# Replacements in a minibinder directed at biotin–[acetyl-CoA-carboxylase] ligase

Target sequence: MVIFRPMFGVPLYRYHTVTSTNDVALRLAEEGAPEGTLVLADEQTEGRGRWGRSWHSPEGKGIWASLILRPEGEVGGDLSSWIALGIARALREVAGVEAEVKFPNDVTVGGRKLAGVLVERSTGAYIVGFGVNLLQRKEDFPPELREVATSLFLETGKDWDAEDLLREILERIEEVYGRLRGSPRSGHRELRSSLRGFPQGEAHLEDDRPS

Starting binder sequence: LIKLARLEELIGLEMYQDEDNIYYKDDEYKNVVIVTKADNAIIEVIVLESKKDLDKWVKRKVESGDISFLPN

Predicted starting complex, target first:
């Protein structure tokens, strides 16, 4: 028997400039956009992080994307950590960087932020925003970020094709999402053992999103 | 404009094709190119910022031979 499932990233909504890809994805989800729908933009003018923070999203320098997920039942507050793990794995496999997940939602190399995840909820859907720094040189970051942020270019010395990397990221996200849905309790233990900075002996979940 | 692309909205639009896909030019309201597989599954929506940008996008793709006009 052949098992078919939707490919993440189809349909793809491709924009040049948006306020935030999460804003677009929220509206598409309200109109019934299916699981796996991806919003991609070259630039975000109001990119968001946790707790009302901003995410620096310069034109053409990274992947600025939002994925619509529609799991049956509730997923715990650790969804952003699972997504970050998928991104970190893709970056290790494609680019050979030592990407790690810093709990709850950051992907880091040497303690410097390379990618971030923000999950927001719509009726019947989760909007999974992620940003990956690809091509920034140090001067492309605002001064206050230069010691705490990095890019794939800074770590590898290479220019990277965003579409090839995005495909690998989406494949790894689909894998970790399948683990989350297929075996929640054993998956939760696996996730904890893979996270940097997770409090030992405590069940701490993502702290800024309803579930 | 942020709107879910729907199959019923493709009726009457100018169509173009490549080896695998059909491209629908919607220059009336949305300034988008909607891309489907031959069996009408929507796989991509390319959002342009203006009718002028949409016309330029289509013209470039036709002139390069990447897509060709498909009469309805």
């Amino acid at each position: 028997m052949v098992i078919f499932r939707p490919m993440f990233g189809v349909p793809l909504y491709r924009y040049h400039t948006v306020t935030s890809t999460n804003d677009v994805a929220l509206r598409l989800a309200e109109e019934g956009a299916p699981e796996g729908t991806l919003v991609l933009a070259d630039e975000q003018t109001e990119g968001r992080g946790r707790w009302g923070r901003s995410w620096h999203s310069p034109e053409g320098k990274g992947i600025w994307a939002s994925l619509i997920l529609r799991p049956e039942g509730e997923v715990g507050g650790d969804l952003s950590s699972w997504i970050a793990l998928g991104i970190a794995r893709a970056l290790r496999e494609v680019a050979g960087v030592e990407a790690e997940v810093k709990f709850p939602n950051d992907v880091t190399v040497g303690g410097r932020k390379l990618a971030g995840v923000l999950v927001e909820r719509s009726t019947g859907a989760y909007i999974v925003g992620f940003g990956v720094n690809l091509l920034q040189r140090k001067e492309d970051f605002p001064p206050e970020l230069r010691e705490v942020a990095t890019s794939l270019f800074l770590e590898t010395g290479k220019d990277w094709d965003a579409e090839d990397l995005l495909r690998e990221i989406l494949e790894r996200i689909e894998e970790v999402y399948g683990r989350l849905r297929g075996s929640p309790r054993s998956g939760h233990r696996e996730l904890r053992s893979s996270l940097r900075g997770f409090p030992q002996g405590e069940a701490h979940l993502e702290d800024d999103r309803p579930s | 404009l942020i709107k879910l692309a729907r199959l019923e909205e493709l009726i009457g639009l100018e169509m173009y094709q490549d080896e695998d896909n059909i491209y629908y030019k919607d220059d009336e309201y949305k300034n988008v190119v909607i891309v489907t597989k031959a069996d009408n599954a929507i796989i991509e929506v390319i959002v342009l910022e203006s009718k002028k940008d949409l016309d330029k996008w289509v013209k470039r793709k036709v002139e390069s031979g990447d897509i060709s006009f498909l009469p309805n």

The target was biotin–[acetyl-CoA-carboxylase] ligase from a Latescibacteria bacterium, possibly a single domain of it. Its site comprised a strand from Leu12 to Tyr15, a helical face bearing Val24, Arg27, Leu28 and Glu31, and loop residues including Val10 and Ala33. The 72-residue binder paired its fourth strand with the target strand through the backbones of Ile43, Val45 and Val47, while its N-terminal loop lay against the helix.

All structures and outcomes described here were computed predictions, and no affinity was measured. In each round, a script made replacements in the best design so far, termed the baseline.

## Round 1

The first variant combined p.Ile2Met, p.Glu44Gln and p.Val45Ile. Binder Ile2 had rested on target Val24, Arg27 and Leu28. In the binder's fourth strand, Glu44 had formed a salt bridge with target Arg14, and Val45 had packed against target Tyr13.

The variant scored far below the baseline and could not be placed reliably on the target. Lost charge pairing or crowding at the paired strands may have contributed, but the three effects could not be separated.

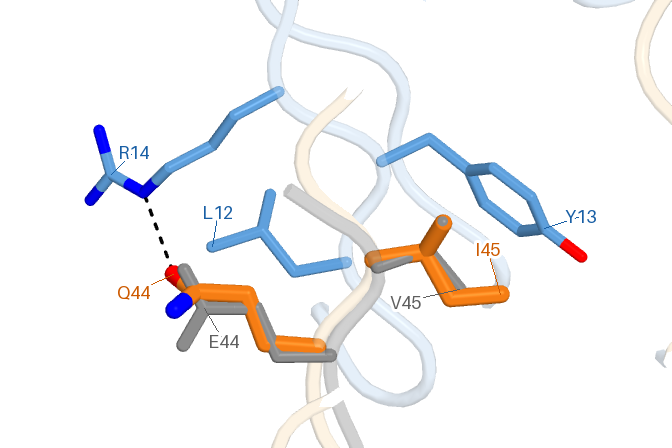
Replacements p.Val45Ile and p.Glu44Gln beside target Leu12, Tyr13 and Arg14, with old side chains gray, new ones orange and target residues blue. In every panel, a dashed line is a polar contact in that particular model; a bond that most other predictions lack is treated as absent in the text.

## Round 2

Three loop replacements followed: p.Leu4Val, p.Glu9Asp and p.Glu49Asp. Binder Leu4 had contacted target Glu31 and Ala33, binder Glu9 had no steady partner, and binder Glu49 had grazed target His16 and Thr17.

Computed binding went up, and this variant became the baseline. The new Val4 retained a backbone hydrogen bond to target Glu31 and added packing against target Leu28, while binder Asp39 gained a salt bridge to target Arg5. Valine may have fitted the helix better, although its contribution was not isolated.

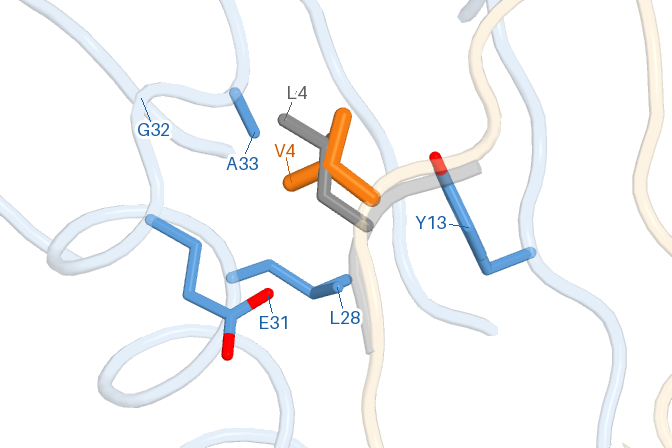
Replacement p.Leu4Val with target Tyr13, Leu28, Glu31 and Ala33.

## Round 3

The replacement p.Val47Leu altered a strand residue that had lain against target Tyr15 and shared backbone hydrogen bonding with target Arg14.

The design was inferior by the score. Leucine kept both contacts and also reached target Tyr13, so the contacts did not explain the decline. One possibility was that β-branched valine better supported the extended strand.

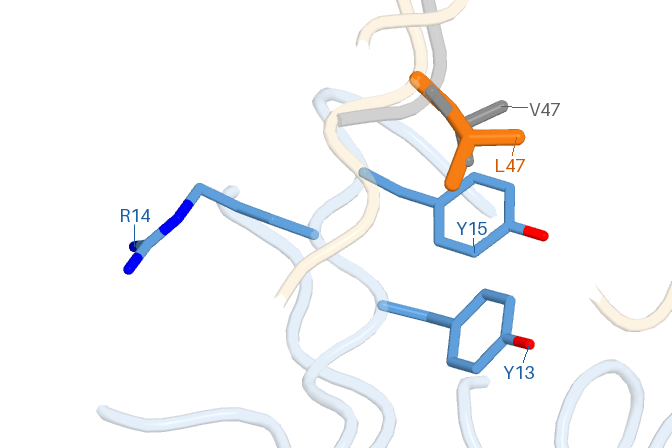
Replacement p.Val47Leu alongside target Tyr13, Arg14 and Tyr15.

## Round 4

Here p.Ile2Arg changed the binder residue lying on target Val24, Arg27 and Leu28, and p.Val45Ile enlarged the one against target Tyr13.

The result was expected to be a far weaker binder, and its position on the target was uncertain. Arginine may have been repelled by target Arg27. However, p.Val45Ile had also featured in round 1 and could have accounted for both declines.

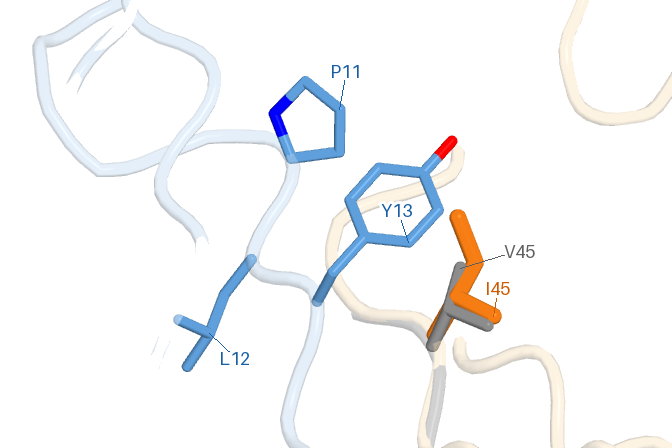
Replacement p.Val45Ile near target Pro11, Leu12 and Tyr13.

## Round 5

With p.Asp39Leu, a hydrophobic side chain took the place of the loop carboxylate that had paired with target Arg5.

Computed binding went down. Leucine made no salt bridge and only brushed target Phe4, suggesting that it found too little nonpolar surface to compensate for the exchange.

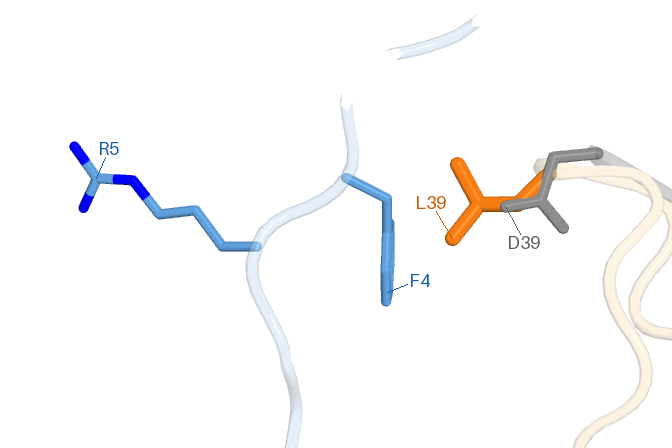
Replacement p.Asp39Leu with target Phe4 and Arg5.

## Round 6

This round joined p.Val4Arg, p.Glu44Asp and p.Ile46Leu. Binder Val4 had sat against target Leu28, Glu31 and Ala33, while binder Glu44 and Ile46 had engaged target Arg14 through charge and packing, respectively.

The variant was far inferior by the score, with no dependable binding arrangement. Arginine might have been too large for the valine site, or aspartate too short for the salt bridge, but neither was tested alone.

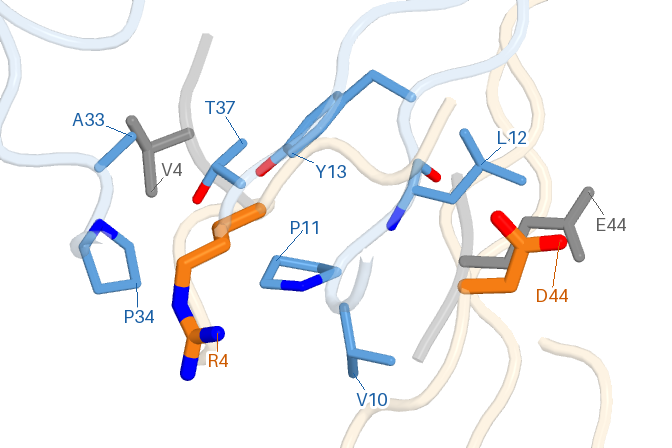
Replacements p.Val4Arg and p.Glu44Asp, superimposed on the baseline pose, with target residues including Val10, Leu12, Tyr13 and Ala33.

## Round 7

The replacement p.Asp39Tyr put an aromatic ring at the loop position that had formed the salt bridge to target Arg5.

The design scored about level with the baseline, which was retained. Tyrosine made only marginal contact with target Val2. The salt bridge thus appeared dispensable, and its loss alone was unlikely to explain round 5.

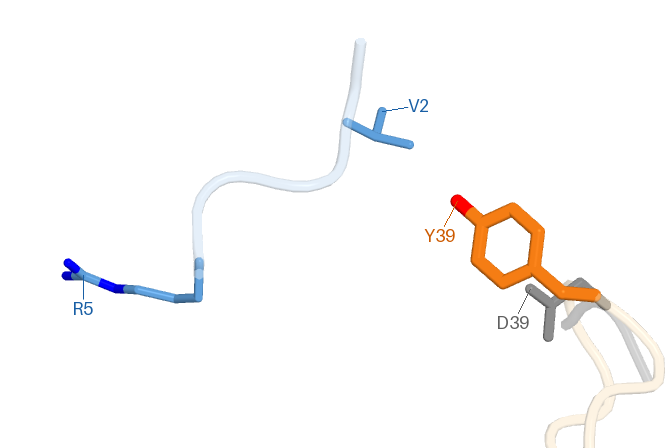
Replacement p.Asp39Tyr with target Val2 and Arg5.

## Round 8

A single replacement, p.Glu44Lys, reversed the charge of the strand residue that had packed against target Leu12 and paired with target Arg14.

Computed binding fell sharply, and no reliable complex was predicted. Lysine presumably turned attraction to target Arg14 into repulsion, directly beside the paired backbones.

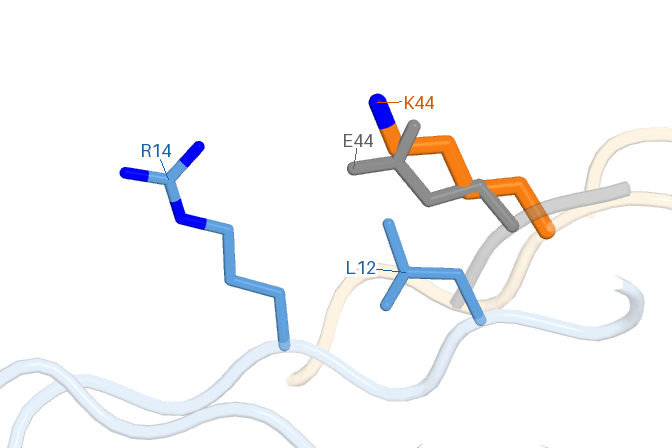
Replacement p.Glu44Lys beside target Leu12 and Arg14.

## Round 9

The next variant carried p.Ala5Leu, p.Asp39Phe and p.Ile43Asp. The backbone of binder Ala5 had hydrogen-bonded to target Tyr13, binder Asp39 had paired with target Arg5, and binder Ile43 had covered target Val10.

It scored far below the baseline, and its docking remained unresolved. Aspartate, charged and a poor strand former, plausibly suited the surface at target Val10 badly, though the other replacements may have contributed.

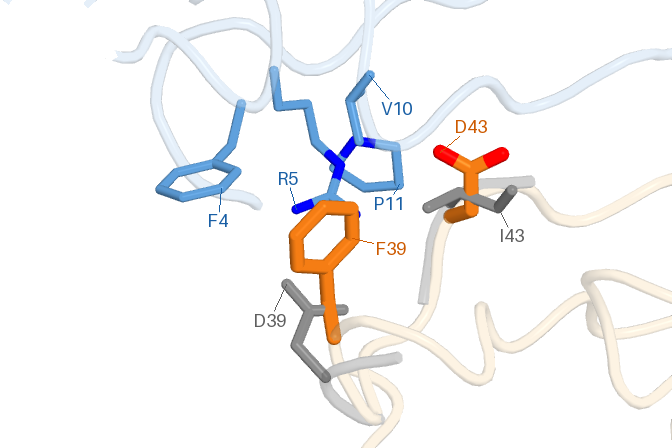
Replacements p.Asp39Phe and p.Ile43Asp, overlaid on the baseline pose, with target Phe4, Arg5, Val10 and Pro11.

## Round 10

The binder loops received p.Lys3Arg, p.Ala5Val and p.Asp49Phe. Binder Lys3 had lightly touched target Tyr13, Leu28 and Glu31, and binder Asp49 had skimmed target His16. Binder Ala5 had supplied its backbone hydrogen bond to target Tyr13.

A much weaker binder was predicted, without a trustworthy placement. As in round 9, binder position 5 had been enlarged, which hinted at limited room there without establishing it.

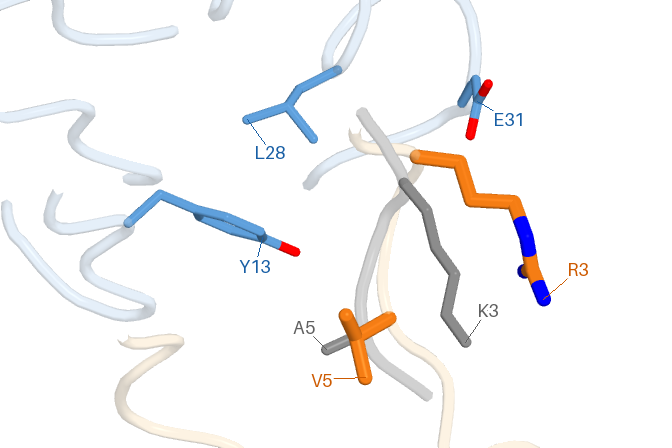
Replacements p.Lys3Arg and p.Ala5Val near target Tyr13, Leu28 and Glu31.

## Round 11

This round combined p.Asp39Glu, p.Ile43Glu and p.Asp49Asn. The original residues had, respectively, bridged to target Arg5, packed against target Val10 and grazed target His16.

Computed binding went down steeply. Binder Glu43 kept the backbone pairing with target Leu12 but lost the packing on target Val10. Binder Glu39 found no steady partner, and binder Asn49 remained peripheral. Because round 7 had tolerated losing the salt bridge, the missing hydrophobic contact was the likelier cause.

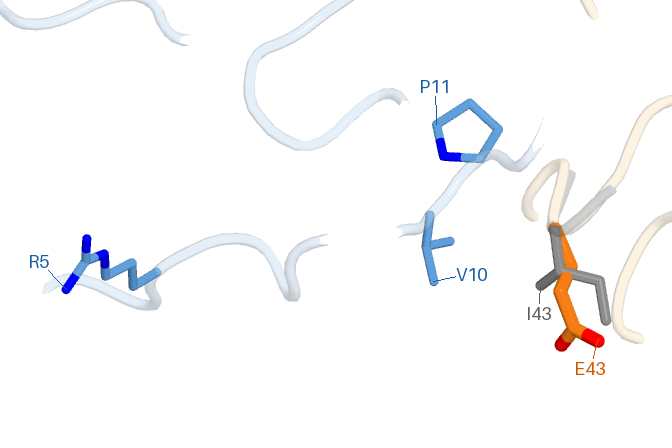
Replacement p.Ile43Glu with target Arg5, Val10 and Pro11.

## Round 12

The replacements p.Lys30Asn and p.Ala41Leu lay in the binder's third and fourth strands. The lysine had made no steady target contact, and the alanine had only just reached target Arg5.

The variant scored above the baseline and succeeded it. Binder Leu41 packed against target Val10, while binder Asn30 had no regular partner. The added hydrophobic contact may have helped, although the replacements were not separated. Meanwhile, binder Val4 lost its hydrogen bond to target Glu31, and binder Asp39 lost its salt bridge.

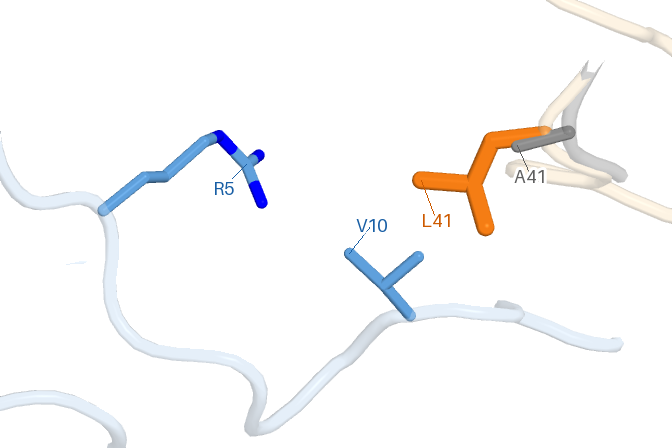
Replacement p.Ala41Leu beside target Arg5 and Val10.

## Round 13

Next came p.Arg6Pro and p.Ile43Met. Binder Arg6, in the N-terminal loop, had hydrogen-bonded to the backbone of target Glu31, and binder Ile43 had rested on target Val10.

By the score, this design was far inferior. Methionine preserved the isoleucine's contacts, but proline lost the hydrogen bond, the binder shifted, and its Ile2 left the target helix. New contacts with target Arg5, Tyr13 and Arg14 did not compensate. Proline, which restricts the backbone and cannot donate a hydrogen bond, may have dislodged the loop.

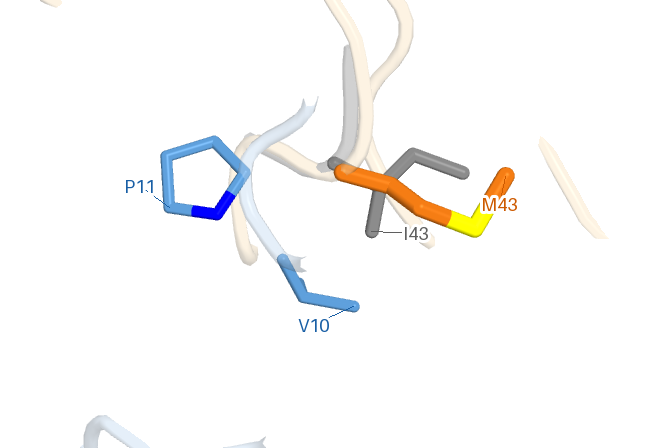
Replacement p.Ile43Met near target Val10 and Pro11.

## Round 14

The replacement p.Leu41Gln introduced a polar amide where leucine had packed against target Val10.

Computed binding was essentially unchanged, and leucine was kept. Glutamine scarcely reached target Val10, implying that this packing mattered little and weakening the case that it explained round 12.

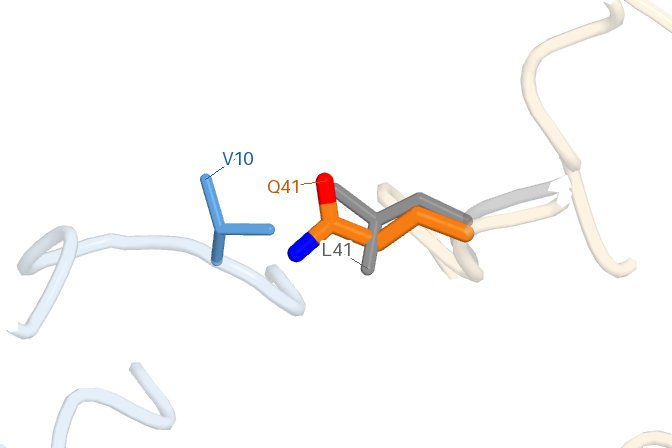
Replacement p.Leu41Gln with target Val10.

## Round 15

Two fourth-strand replacements, p.Ile43Tyr and p.Ile46Lys, were combined. Binder Ile43 had packed against target Val10, whereas binder Ile46 only brushed target Arg14 in this baseline.

The variant scored below the baseline, although both positions kept their contacts. Tyrosine's bulk or lysine's positive charge near target Arg14 might have been responsible.

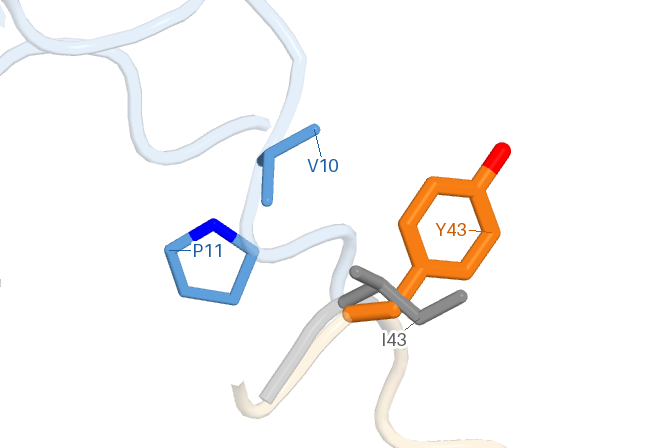
Replacement p.Ile43Tyr beside target Val10 and Pro11.

## Round 16

The replacement p.Asn31Arg affected a residue in the binder's third strand that had lacked any steady target contact.

The design was superior by the score and became the baseline. The arginine also had no persistent partner, but binder Val4 regained its backbone hydrogen bond to target Glu31. The effect may have been indirect, and the contacts did not reveal its mechanism.

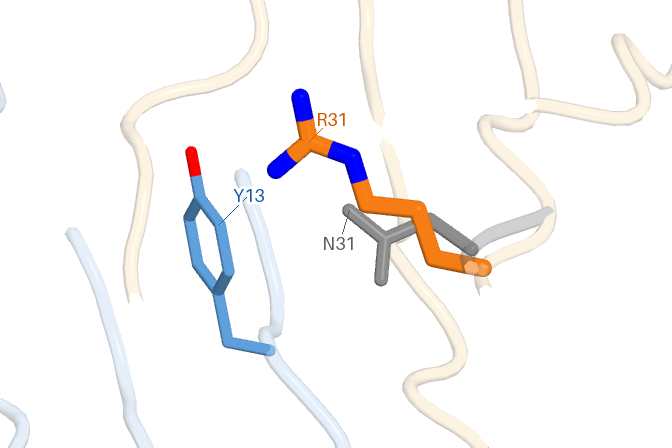
Replacement p.Asn31Arg with target Tyr13.

## The resulting design and the target's preferences

Best sequence overall: LIKVARLEDLIGLEMYQDEDNIYYKDDEYNRVVIVTKADNLIIEVIVLDSKKDLDKWVKRKVESGDISFLPN

This design carried p.Leu4Val, p.Glu9Asp, p.Lys30Asn, p.Asn31Arg, p.Ala41Leu and p.Glu49Asp. It scored far above the starting design, and its interface was predicted with confidence.

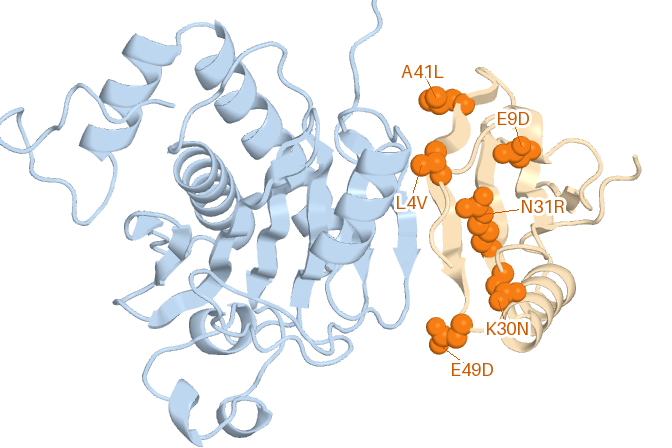
The whole final complex, with the target pale blue, the binder pale orange and side chains differing from the start as orange spheres.

The predictions favored a binder that held both the target strand and the helix. Along the strand, binder Ile43, Val45 and Val47 supplied backbone pairing and set β-branched hydrophobic side chains against target Val10, Tyr13 and Tyr15, while binder Glu44 offered a negative charge to target Arg14. In the binder's N-terminal loop, the favored arrangement had aliphatic Ile2 and Val4 on the helix, a small Ala5 beside target Tyr13, and Arg6 hydrogen-bonding to the backbone of target Glu31. Binder positions 39 and 41 were more permissive.

Single replacements argued against a positive charge at binder position 44 and leucine at 39 or 47. Combined replacements argued, less conclusively, against acidic or aromatic residues at binder position 43, larger ones at 5 or 45, arginine at 2 or 4, and proline at 6.